# A minibinder against a bacterial DUF2294 domain-containing protein

Target sequence: MENSSHFEEEKKTIAHFAGIFLKQEFGFPPKSLKVLMDHDLVVIRVDNFLSPAEIEMGKEKRDTSLIHEMYSNLFNKVKSSLVDRINQITSKKTISSEISINIETRVLIMTFFLFTNLIEKE

Starting binder: MTFEKFKRIFSKGVKSKDKDDLKRNASSFVRFYPLNPKKFTKEEIKELKEIYKELLKKIKEKE

All structures and binding effects described here are computed predictions, not experimental findings.

## The target's S51 to A53 segment and its flanks

The first design, N25D, is predicted to be helpful. In the binder's second helix, N25 rests against target P52 and A53 and hydrogen-bonds to the A53 backbone. Aspartate keeps these contacts and adds a hydrogen bond to target S51, which binder S28 gives up. A carboxylate probably suits this spot because the first turn of a target helix offers unpaired backbone NH groups. This design becomes the parent.

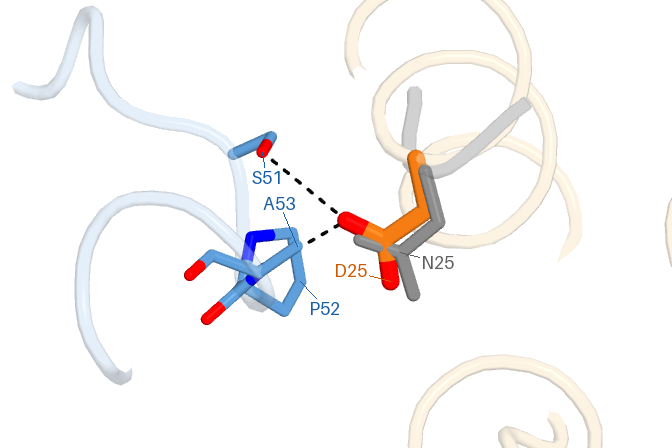
N25D beside target S51, P52 and A53, with the old side chain gray, the new one orange and target residues blue. Only one of the repeated predictions is pictured each time, with dashes for its possible hydrogen bonds; the text counts only contacts that most of the models share.

I9E+R24K+S27T ranks far worse, and the model cannot place it on the target with confidence. In the parent, I9 of the first helix covers target A53, E56 and M57, while binder R24 and S27 hydrogen-bond to the target backbone. A glutamate beside target E56 could be repelled, but the three substitutions cannot be judged separately.

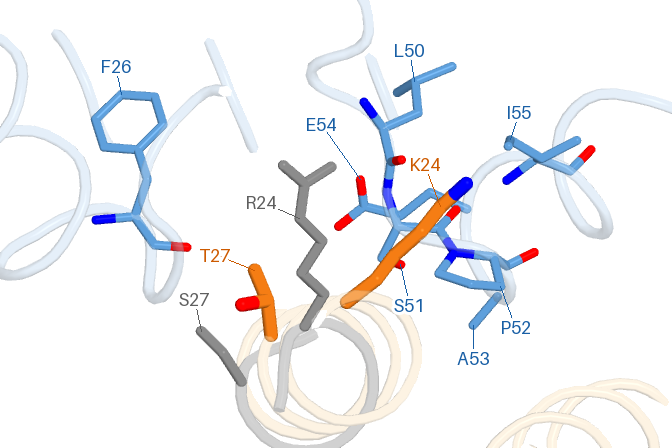
R24K and S27T laid onto the parent's pose, near target F26 and L50 through I55.

R24W alone is predicted to be harmless. Arginine hydrogen-bonds to the backbone of target P29 and N48 and touches F28, K31 and S51. Tryptophan bonds to the target's G27 backbone instead and spreads across G27 to P29 and F49 to P52. The broader packing may simply offset the lost polar contacts. The parent keeps arginine.

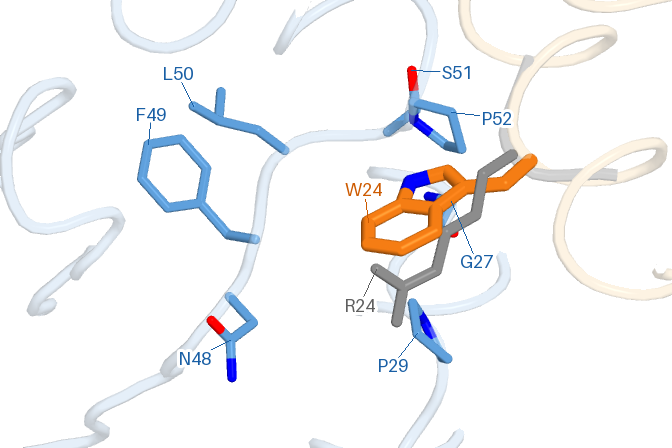
R24W with target G27, P29 and N48 through P52.

## The target's acidic patch and M57

By the model, K5N+R8E+R24L is much less likely to bind. In the first helix, binder K5 forms salt bridges with target E60 and D63, and binder R8 with target E56. Asparagine only grazes target R62, glutamate finds no lasting partner, and L24 retains just the contact with target S51. Removing positive charge opposite an acidic surface is a plausible cause, though the backbone hydrogen bonds from position 24 disappear too.

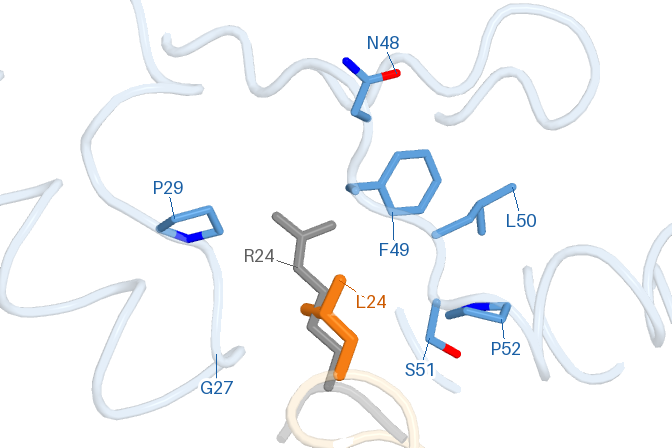
R24L with target G27, P29 and N48 through P52.

With I9W, the ranking hardly moves. The larger ring keeps target E56 and M57, leaves A53 and reaches D63 and L66. Meanwhile binder M1 loses target M57 and binder L35 loses target L66, so tryptophan seems to redistribute the packing more than add to it. Isoleucine stays.

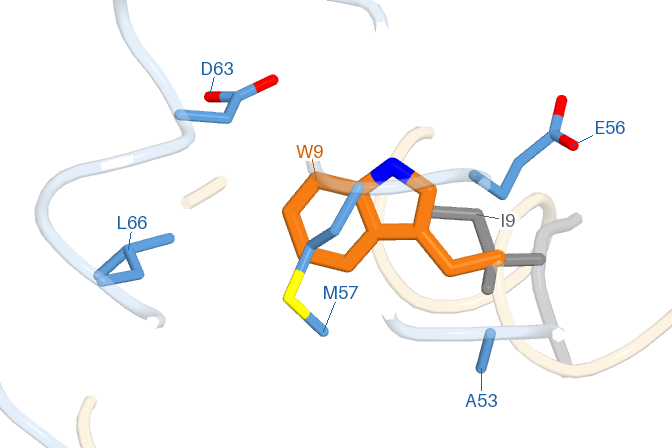
I9W with target A53, E56, M57, D63 and L66.

K5R+S27G+F32L ranks better than the parent. Binder R5 keeps the salt bridge to target D63, still touches E60, and adds hydrogen bonds to the backbone of E56 and M57, as a guanidinium with its several donors can. Glycine gives up the bond from binder S27 to the target's F26 backbone. L32, in the second helix, holds target M57, L66 and M70 but no longer reaches E54 or I67. Any of the three could account for the gain, and all are carried into the new parent.

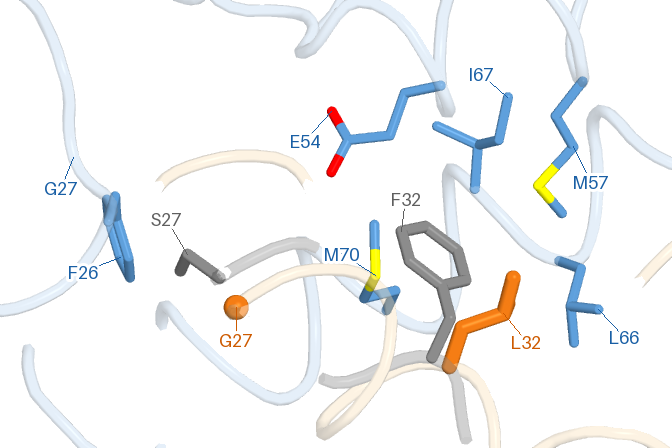
F32L and S27G with target F26, G27, E54, M57, L66, I67 and M70.

## The target's loops and the L66 to L74 face

On this parent, R24W again leaves the ranking about level. Arginine here hydrogen-bonds to the backbone of target F49 and L50. Tryptophan bonds to the target's F26 backbone and lies across both loops, G27 to P29 and F49 to S51. The site appears to accept either large hydrogen-bond donor, and R24 is retained.

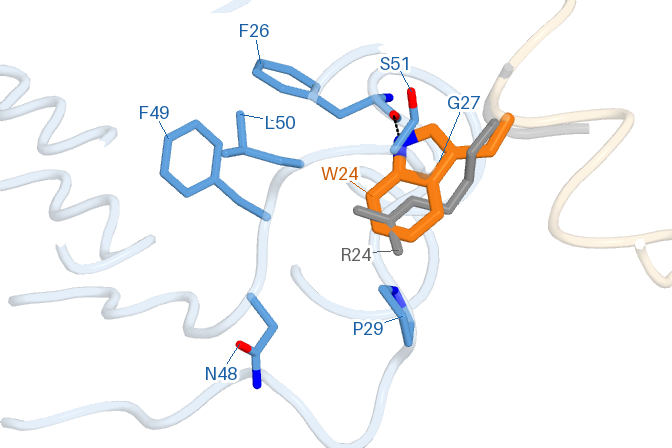
R24W with target F26, G27, P29 and N48 through S51.

M1F+F10Y+N36D is predicted to be very harmful. At the binder's N-terminus, phenylalanine adds target L66 to methionine's contacts with M57 and D63. Y10 touches target M57 as well as A53, and D36 loses a faint loop contact with target L66. Binder R5 also drops its bond to the target's E56 backbone. These modest changes do not explain so large a fall.

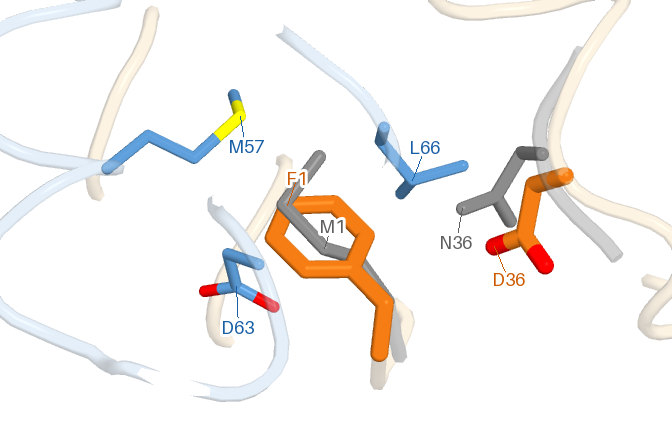
M1F and N36D with target M57, D63 and L66.

The model finds R5L+D25N+P37I far less likely to bind and gives it no reliable placement. Leucine cannot make the salt bridge or hydrogen bonds of binder R5, asparagine undoes the earlier gain at position 25, and isoleucine replaces a loop proline that rests on target L66. Weakening two polar anchors at once could be enough, although the proline may matter too.

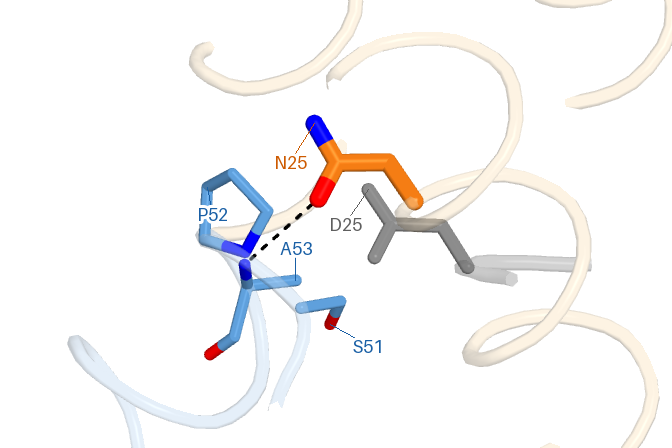
D25N with target S51, P52 and A53.

M1L+R5F+R31A ranks far below the parent, and the binder shifts on the target. F5 trades arginine's polar contacts for the hydrophobic target residues M57, L66, I67 and M70, while L1 moves to L66, E69 and M70. Binder R31 lay along target M70 and L74, but alanine touches only F26. Binder I9 and F10 both lose target A53. The new hydrophobic contacts apparently do not make up for the original arrangement.

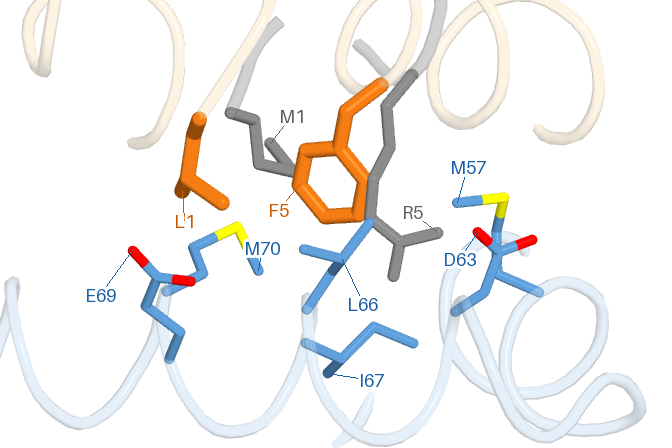
R5F and M1L, with the old binder laid onto the new pose, beside target M57, D63, L66, I67, E69 and M70.

The single substitution L35Q is predicted to be harmful. Leucine, at the end of the second helix, packs against target E69 and M70. Glutamine keeps M70 and gains a hydrogen bond to target N73, but lets go of E69. An exposed hydrogen bond competes with water, so it is probably worth less here than leucine's nonpolar cover.

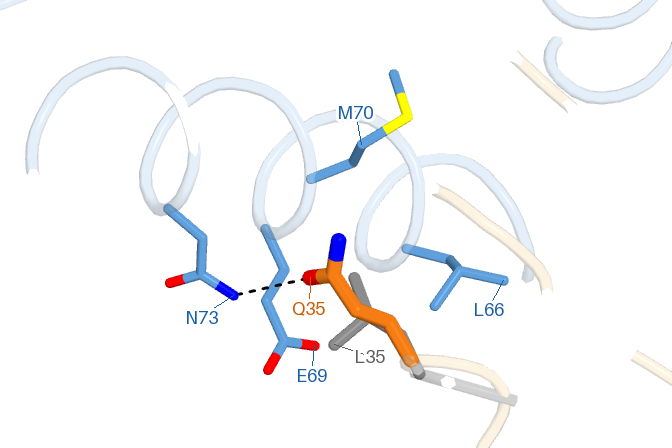
L35Q with target L66, E69, M70 and N73.

## Around target P52, A53 and E54

F10L makes binding less likely, by the model. Binder F10 reaches from the first helix to target A53, and leucine makes no consistent contact with the target. A small alanine presumably needs a partner with enough reach to cover it.

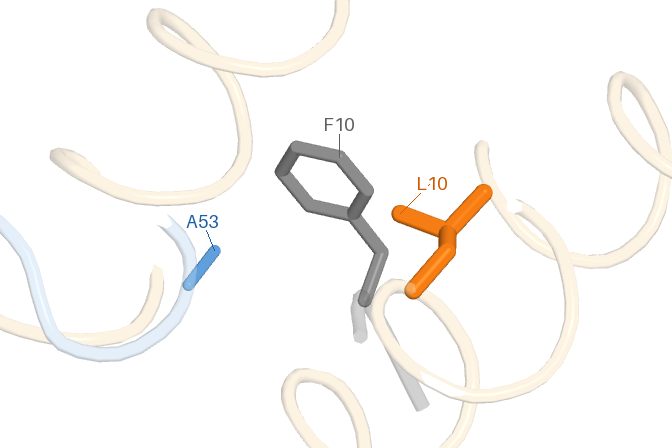
F10L beside target A53.

For F10V, the predicted harm is large. Valine also misses target A53, and binder I9 loses target E56, while a new hydrogen bond from binder R24 to target Y71 does not rescue the design. The trend from phenylalanine through leucine to valine suggests that bulk matters, perhaps for the binder's own packing as well. Valine is also less comfortable in a helix.

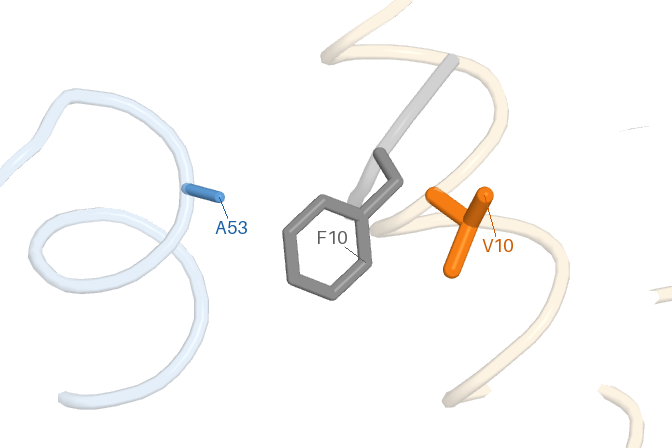
F10V beside target A53.

D21E ranks about even with the parent and is not kept. Either acid, in the binder's second helix, leans on target P52, though binder K12 packs less against target E56 in this design. With no hydrogen bond to the target to preserve, the extra methylene seems to matter little.

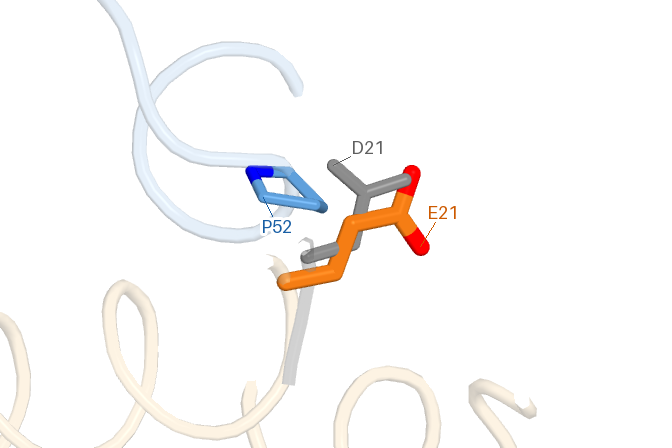
D21E beside target P52.

I9M+S28G+L32R is predicted to do serious harm, leaving no trustworthy bound arrangement. In the parent, binder I9 and L32 both pack against target M57, and binder S28 hydrogen-bonds to target E54. Glycine removes that hydroxyl and may loosen the helix, while arginine brings a charge to the hydrophobic M57, L66 and M70 patch. Both are reasonable suspects, but neither is isolated.

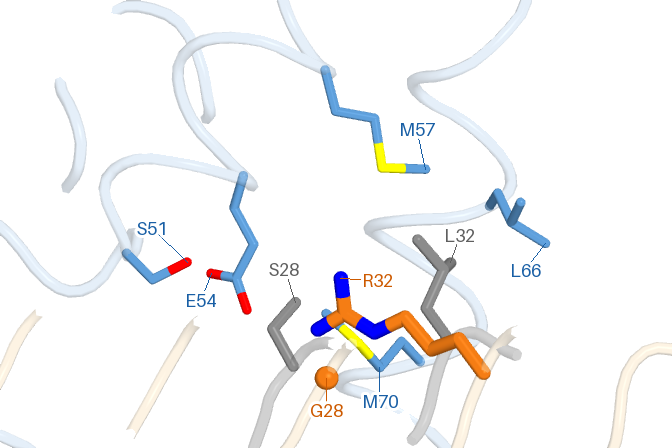
L32R and S28G laid onto the parent's pose, with target S51, E54, M57, L66 and M70.

S28F ranks worse. The ring touches target A53, E54, M57, I67 and M70, but serine's hydrogen bond to E54 is gone. Binder I9 loses target A53, and binder R5 exchanges its bond to the target's E56 backbone for a backbone bond and salt bridge with E60. The wider contact probably comes at the cost of crowding the neighbors and covering a carboxylate without a partner.

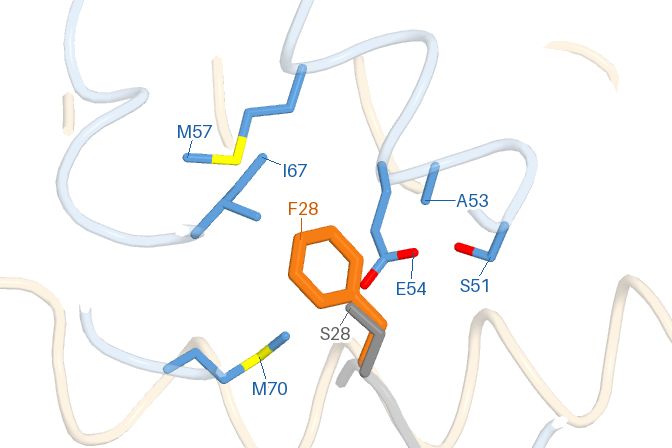
S28F with target S51, A53, E54, M57, I67 and M70.

## The binder's loop and the interface rim

K17I is predicted to be harmless. Lysine, in the loop between the binder's first two helices, touches target P52, whereas isoleucine has no stable contact. That peripheral contact seems dispensable, and the parent is unchanged.

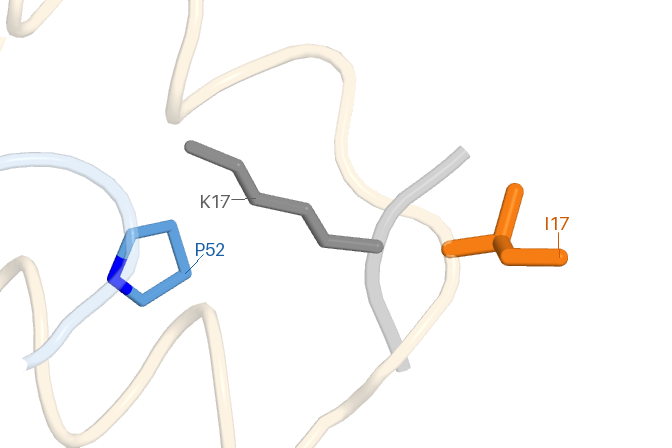
K17I beside target P52.

With R5L+K12R+R24M, the model considers binding much less likely. In the binder's loop, R12 keeps lysine's salt bridge to target E56. L5, however, touches only target M57, and M24 packs against target F28 and S51 without arginine's backbone hydrogen bonds. Binder L32 loses target M57 and binder L35 loses target E69, although binder R8 gains a salt bridge to target E60. The lost polar contacts at positions 5 and 24 are the likeliest explanation.

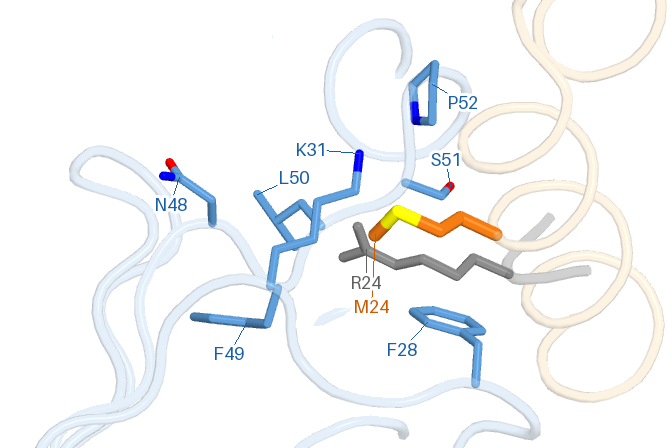
R24M with target F28, K31 and N48 through P52.

## What the target wants from a binder

The best design is K5R+N25D+S27G+F32L, which ranks far better than the starting binder and has a confidently predicted interface.

Final binder: MTFERFKRIFSKGVKSKDKDDLKRDAGSFVRLYPLNPKKFTKEEIKELKEIYKELLKKIKEKE

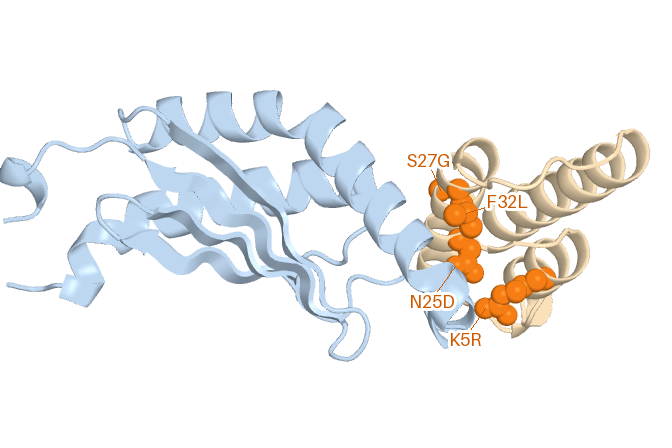
The whole final complex, with the target pale blue, the binder pale orange and the side chains that differ from the start as orange spheres.

The predictions favor polar anchors on either side of a hydrophobic center. One is aspartate at binder position 25, facing target S51 and the A53 backbone, and it is the only gain traced to a single substitution. The other is a positive side chain at position 5, arginine in the best design, facing the acidic patch at target E56, E60 and D63. Every design without that charge ranks far worse, though each carries other substitutions too.

For the center, the model prefers phenylalanine at binder position 10 over target A53, and leucine at 35 against target E69 and M70. Nonpolar residues at 9 and 32 cover target M57, with 32 extending to L66 and M70. Position 28 does better as a small serine bonded to target E54 than as phenylalanine. There is more freedom at position 24, where arginine and tryptophan both donate hydrogen bonds to the target backbone, and at the peripheral positions 17 and 21.

The predictions argue against shrinking binder F10, putting glutamine in place of L35 or adding bulk at S28. More tentatively, they disfavor acids facing the acidic patch and charge in the hydrophobic center. Touching more of the target is not enough, since the larger aromatic substitutions tried alone either leave the ranking level or lower it.